Mutating a nanobody against a Devosia zinc-ribbon protein

The target is a zinc-ribbon 15 domain-containing protein from Devosia, possibly a single domain of it.

Target sequence: MPSPYRGEMPYPGKEWTLRHAAEDGQIVICKCNLCKREVRYLAADLLPFLHPDRDALEPPFACSRCGNANWVRVTLTYPTSWDFGVMVIRRPGAVKQVQTWKWVKLGE

Starting nanobody, numbered sequentially along the chain: QVQLQESGGGLVQAGGSLRLSCAASGSTISGVTVGWYRQAPGKQREFVAISDRRGTYYAGSVKGRFTISRDNAKNTVYLQMNSLEPEDTAVYYCNVFIDFDIYWGQGTQVTVSA

Predicted structure:
């Protein structure tokens, strides 16, 4: 976490769960450090698909183009007033053989 | 493109067992988060089991009775379901979390009669 923490933030890989991130309104930023793809999700949008008690910093998605999930890293952030209407995030869309995602501005 | 195919569903009496399979093609599942979900008629899809790099997780209603596993050589995910109850009746779906997306199978029906 790049900003000061309020006494309950865990060290990476410990005790900060997806449920905590969702309750705090955090954004989950997934980046593959090899191929540089970056996708942002609302933590709350991941809850239907992942166990709520999982480590929030464990990458939920592998990157097949890099051949190694170890290059995907997660950053958690809080939206700021500057992000609404500007930050592009991925949200659940229609359900079919592959889960689709739609791109929206934060807050829409 | 990643494709998933479930099999192993069917009709079973309460107390019985079934093993569901989910064969993946188009990408390896080694190191990939994979899961099982179910949806009963008229209800929302619910989480059953998930396996990631850190371990396995189960819904409280199936813990101790169901086991998720995988065989990386066959690129296949399994759900061993023991001590089945009528409330386990649902369409069961597998999924995988790869390339910033979630891929789902078509589902397999499991019906548990009293």

Nothing here was measured: all structures and binding effects are computational predictions.

If the binder undergoes R54N + I98G + I102V, its complex with the target is predicted to form more readily. In CDR2, N54 gives up arginine's salt bridges to target D55 and E58 but still rests against E58. In CDR3, G98 sheds contact with target A62 and S64, while V102 keeps only target F49. The binder shifts, and its T33 gains a backbone hydrogen bond with target P60. Smaller side chains may permit this repositioning. All three mutations carry forward in the best design so far, the incumbent.

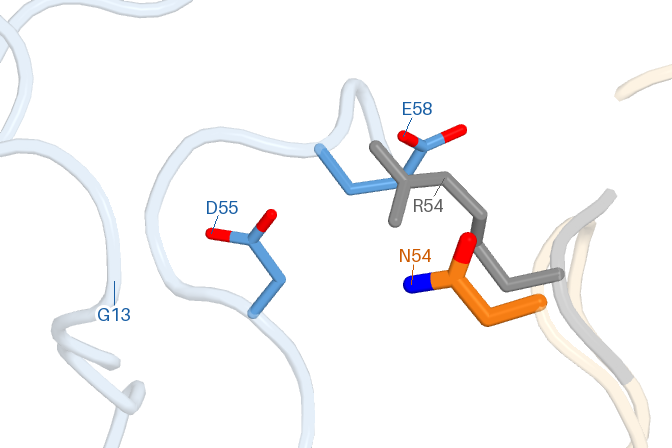
R54N near target D55 and E58, with the old side chain gray, the new one orange and target residues blue. Only one of the repeated predictions is pictured each time, with dashes for its possible hydrogen bonds; a bond that most other predictions lack is treated as absent in the text.

In the second round, the S30Y + T33N + N95V variant looks like a far worse binder in prediction, with no reliable placement on the target. In the incumbent, S30 and N95 only graze the target, whereas T33 in CDR1 lies against target L50 and hydrogen-bonds to the P60 backbone. Losing threonine's fit is a plausible cause, though not an isolated one.

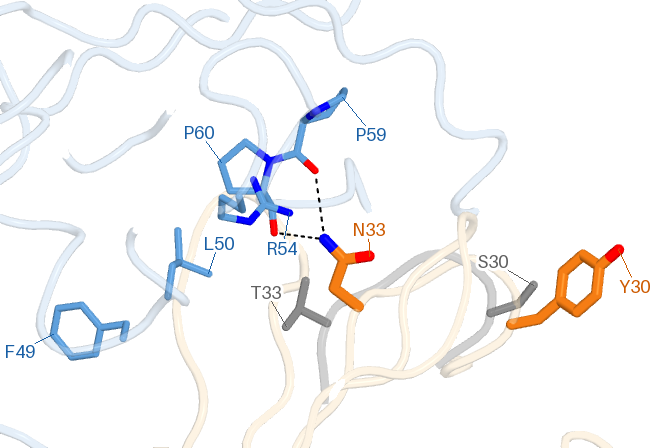
T33N and S30Y, with target L50, P59 and P60.

Due to R53K + Y57K + F100M, the modelled interaction is severely undermined, and no dependable complex emerges. Lysine retains the charge with which binder R53 pairs with target E58. However, the round removes the ring of Y57 from target H51 and R54, and that of F100 from target C30, R37, V39 and F61. Flexible chains may replace these surfaces poorly.

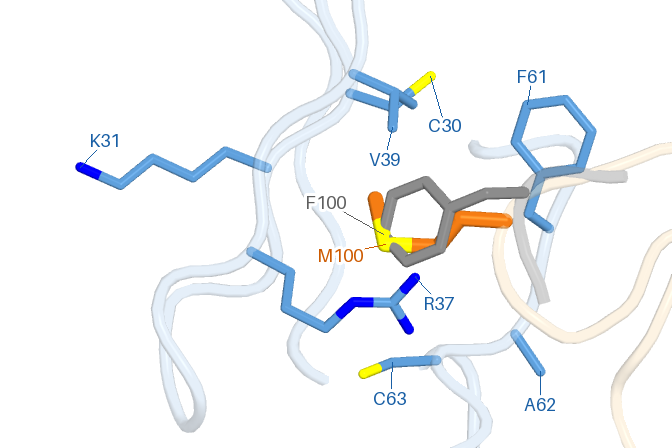
F100M, with target C30, R37, V39 and F61.

If we introduce T33L + F97A, we can expect much looser binding. The binder finds no convincing position. Its F97, in CDR3, normally nestles among target Y41, L46, F49, L50 and F61, a hydrophobic cluster that alanine's methyl group could hardly fill. Leucine also adds bulk where binder T33 approaches the target backbone.

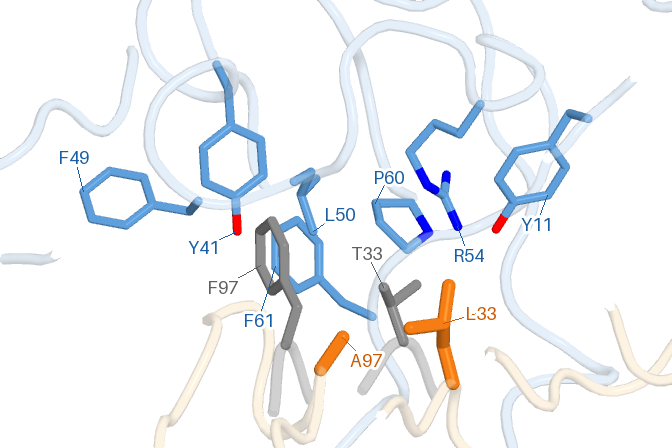
F97A and T33L, with target Y41, F49, L50 and F61.

With T33V + F97M + V102I, the complex is predicted to form less readily. Binder V33 resembles threonine in shape but lacks its hydroxyl, and the hydrogen bonds to target P60 disappear as the binder shifts. M97 reaches target L50, P60 and F61 but loses Y41, L46 and F49, while I102 still meets F49. Hydrophobic character alone seems insufficient.

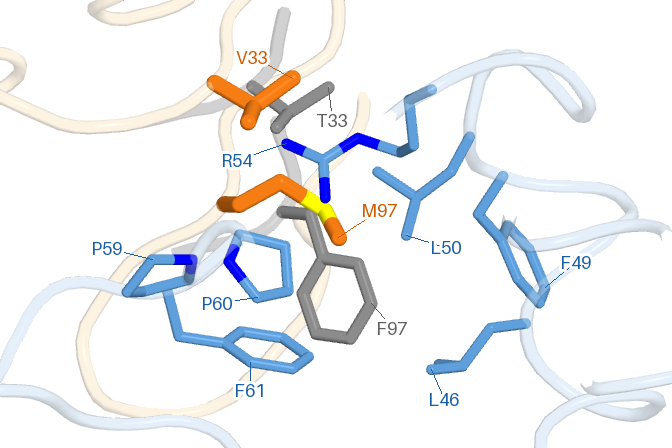
F97M and T33V, with target L46, F49, L50 and P60.

The Y57H + N95D + F97L variant looks far weaker than the incumbent in the calculations, which cannot place it with confidence. It shrinks the ring beside target H51, puts a charge near target F49 and again takes the aromatic ring out of the hydrophobic cluster. Any of these could contribute.

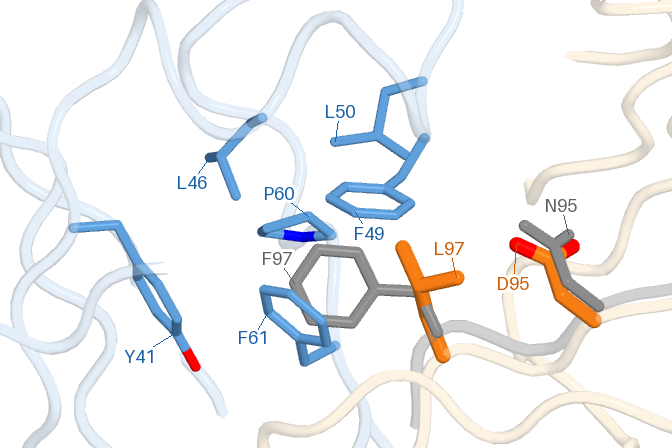
F97L and N95D, with target Y41, F49 and F61.

Due to V32H + R53F + Y57F, the predicted interaction is reinforced. In CDR1, H32 keeps valine's contact with target F61 and adds contact with A62, including a hydrogen bond to its backbone. Binder S27 gains a hydrogen bond to target S64. These gains may outweigh the losses in CDR2, where F53 gives up the salt bridge to target E58 and F57 retains target H51 but not R54. The variant becomes the incumbent.

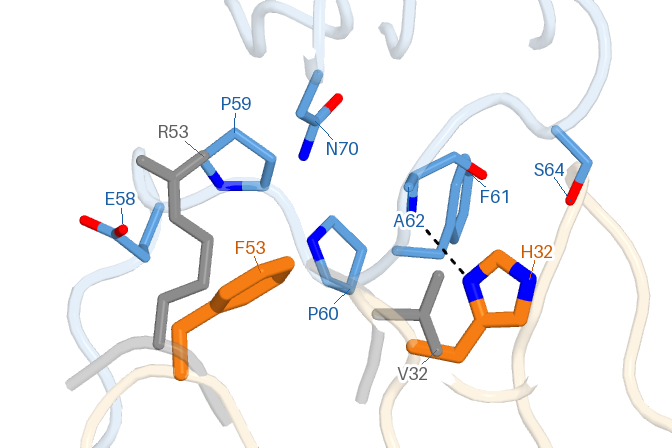
V32H and R53F, with target E58, F61 and A62.

If we introduce H32K + I50F + F53Y, the prediction is much looser binding. Binder K32 hydrogen-bonds to target S64 but abandons F61 and A62. Binder F50 spreads from target L50 onto F49 and H51, and Y53 leans on target E58. Meanwhile, binder T33 loses its backbone bond with target P60, suggesting that the new contacts come at the expense of CDR1's fit.

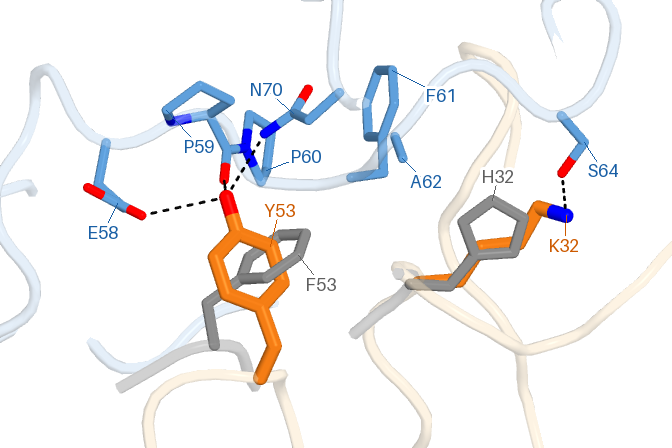
F53Y and H32K, with target E58, F61, A62 and S64.

If the binder undergoes F57Q + G98E + D99S, the complex is expected to form far less readily, and its arrangement becomes uncertain. The incumbent's D99 ties CDR3 to target R37, A62 and S64 through hydrogen bonds, which shorter, neutral serine may not sustain. The round also replaces a flexible glycine beside target F61 with a charged residue and removes the ring from target H51.

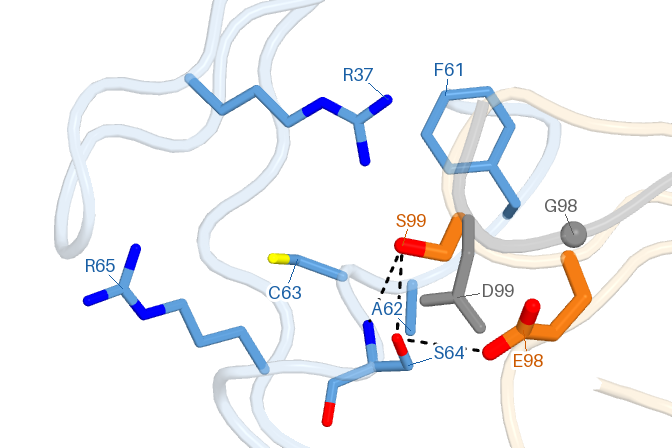
D99S and G98E, with target R37, F61, A62 and S64.

The H32M + V102L variant looks like a much poorer binder in the model. Binder L102 still meets target F49, but M32 only brushes target P60 and F61, without histidine's hydrogen bond to A62. Binder F97 also loses target F49. The damage may come from looser CDR1 packing or a disturbed fit around that target ring.

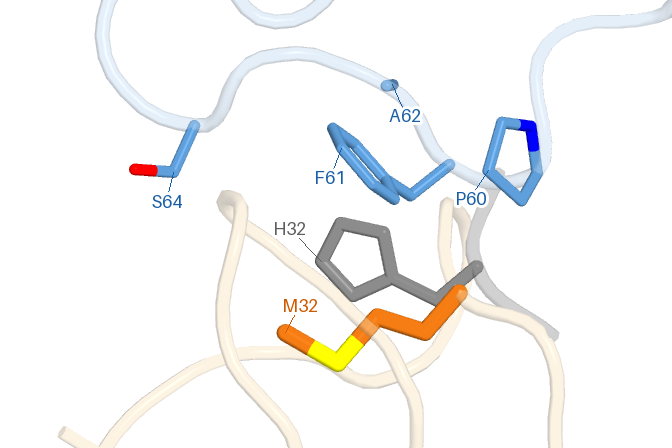
H32M, with target P60, F61 and A62.

Due to T28I + D99G, the computed interaction is badly undermined, leaving no credible bound arrangement. Binder T28 has only a glancing contact with target S64, whereas D99 both lies against it and hydrogen-bonds to it. Glycine removes that side chain and frees the backbone, making D99G the likelier cause.

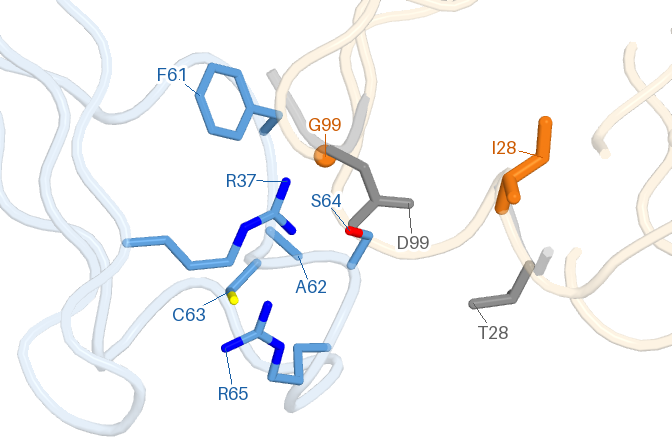
D99G and T28I, with target R37, A62 and S64.

If we introduce I50V + D52G, predicted binding is far looser, again without a trustworthy placement. Valine shortens the side chain resting on target L50, and glycine deletes the salt bridge to target R54. CDR2 thus stands to lose both hydrophobic and electrostatic support.

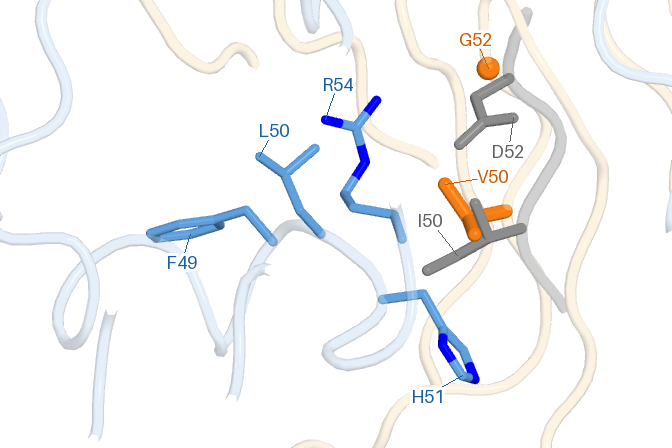
I50V and D52G, with target L50 and R54.

With S30T + H32Y + N54F, the complex is predicted to form less readily. Binder T30 remains marginal, and F54 settles against target E58. Y32 merely skims the target from P60 to S64, losing the hydrogen bond to A62, so a larger ring does not appear to reproduce histidine's fit. The salt bridge from binder D101 to target R90 also goes.

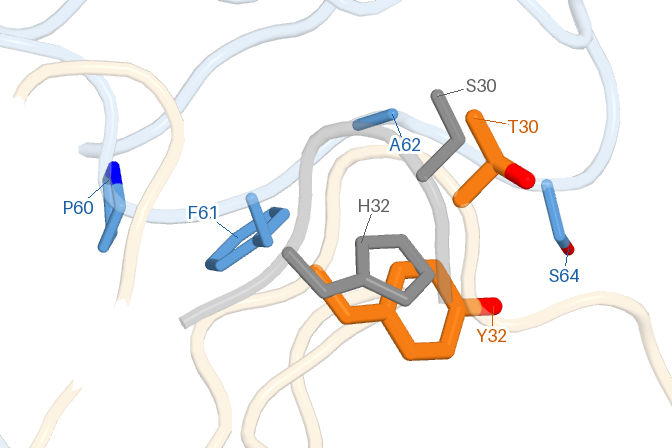
H32Y and S30T, with target P60, F61, A62 and S64.

The G31N + I50V + D101K variant looks much weaker than the incumbent in prediction. Binder N31 preserves glycine's backbone bond with target A62 and adds packing there. However, V50 no longer reaches target L50, and K101 replaces a salt bridge to target R90 with a like charge nearby. Lost packing and repulsion may both contribute.

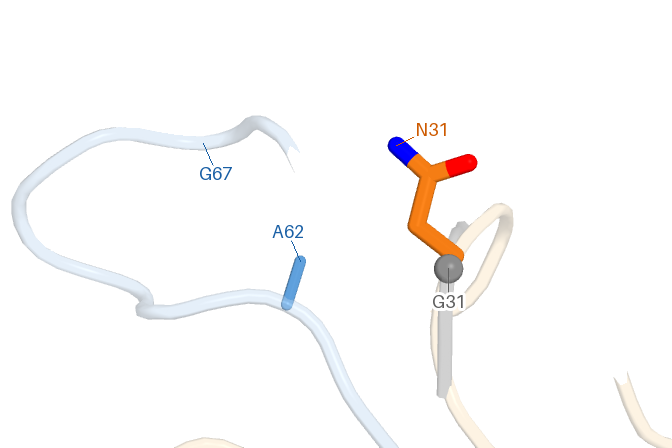
G31N, with target A62 and G67.

Due to D52E + T56G + V102M, the modelled interaction is strongly undermined. Binder E52 keeps the salt bridge to target R54, position 56 makes no lasting contact before or after, and M102 stays on target F49. The binder shifts and its F100 loses target C30, but the contacts do not readily explain so large a decline.

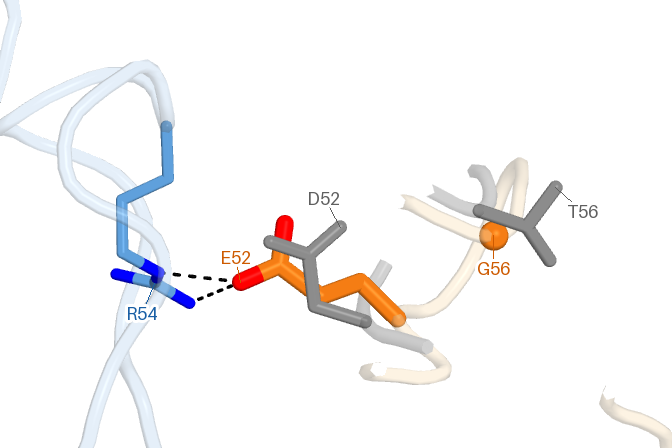
D52E and T56G, with target R54.

If we introduce I50Y + F100V, we can expect much looser binding. Binder Y50 keeps target L50, reaches H51 and hydrogen-bonds to target R54. V100 loses phenylalanine's packing on target C30, V39 and F61, only grazing R37, S64 and R90. Binder Y37 also loses its hydrogen bond to the target P48 backbone. Which mutation does the harm is unresolved.

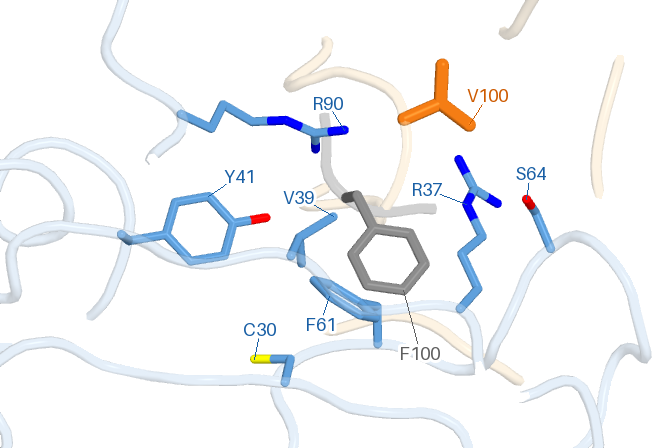
F100V, with target C30, R37, V39 and F61.

If the binder undergoes F97N + D101S, the complex is predicted to form far less readily, with no well-defined position for the binder. Asparagine offers a small polar group to the hydrophobic cluster around target F49, while serine cannot keep the salt bridge to target R90. The result fits the earlier setbacks on replacing binder F97.

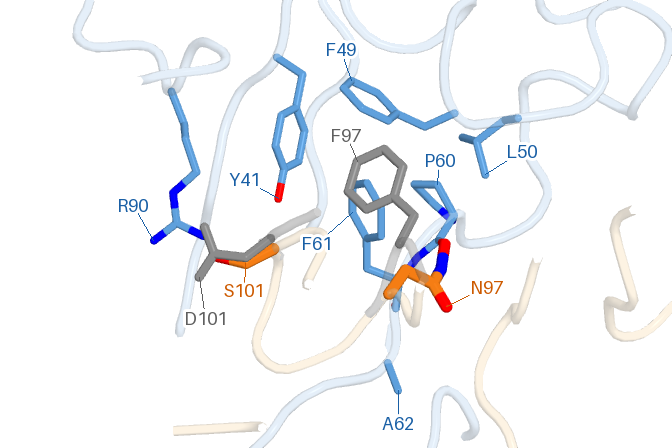
F97N and D101S, with target F49, L50, F61 and R90.

The F57Y + F100L variant looks like a better binder than the incumbent in the model, and replaces it. The restored Y57 extends from target H51 to D53 and R54. Binder F53 gains a backbone hydrogen bond to target E58, and D99 a salt bridge to target R37, although H32 loses its bond to target A62. L100 makes the same faint contacts that valine did, so phenylalanine's packing is evidently dispensable here. The gain may instead come from CDR2.

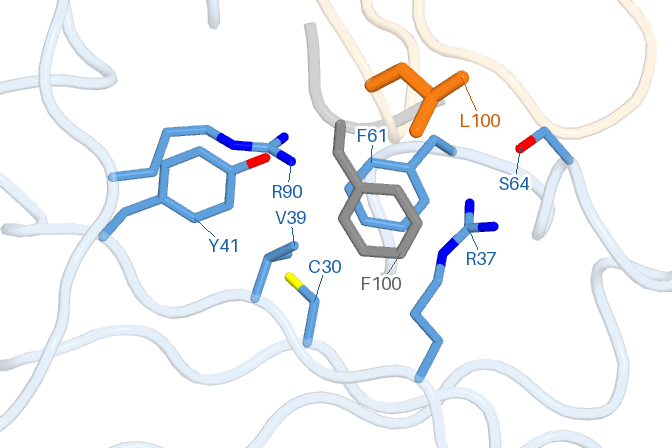
F100L, with target C30, R37, V39 and F61.

Due to F53R + D101Y, the predicted interaction is reinforced, and both mutations are kept. Binder R53 retains the backbone bond to target E58, lies against P59 and A69, and hydrogen-bonds to the backbones of F61 and A69. Arginine's reach and hydrogen-bond donors probably suit this stretch. Position 101 has no persistent target contact before or after, so the contacts leave its role unexplained.

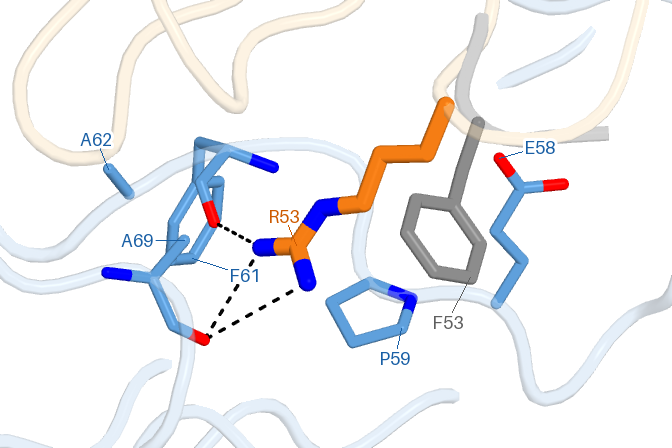
F53R, with target E58, P59, F61 and A69.

This design is the best overall and is predicted to bind far better than the start, with a confidently modelled interface. Its net mutations are V32H + R54N + I98G + F100L + D101Y + I102V.

Final sequence: QVQLQESGGGLVQAGGSLRLSCAASGSTISGHTVGWYRQAPGKQREFVAISDRNGTYYAGSVKGRFTISRDNAKNTVYLQMNSLEPEDTAVYYCNVFGDLYVYWGQGTQVTVSA

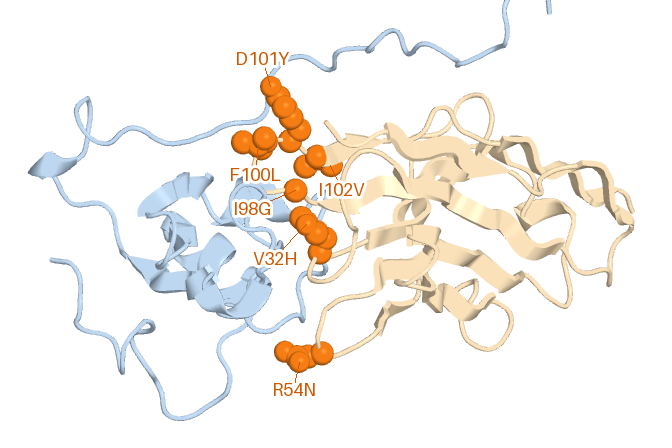
The final complex, with the target pale blue, the binder pale orange and side chains that differ from the start as orange spheres.

Because mutations came in groups, preferences at single positions remain inferences. The predictions favor a hydrophobic center, with binder F97 among target Y41, L46, F49, L50, P60 and F61. Binder V102 and framework W104 flank target F49, while I50 covers target L50 and H51. An aromatic residue at binder position 57, tyrosine in the best design, joins framework F47 against target H51.

Around this center, the predictions favor polar groups that meet the target's backbone and charges. Binder G31 and T33 make backbone bonds to target A62 and P60, with H32 lying on F61 and A62 between them. Binder D52 pairs with target R54, binder R53 bonds to the target backbone, and D99 engages target R37 and S64. Positions 100 and 101 accept leucine and tyrosine without close target contact.

The changes to avoid are replacing binder F97, D99, T33 or D52, making I50 smaller or aromatic, and exchanging H32 for a longer or larger side chain. Every variant carrying one of these is predicted to bind less well, even when it makes new contacts.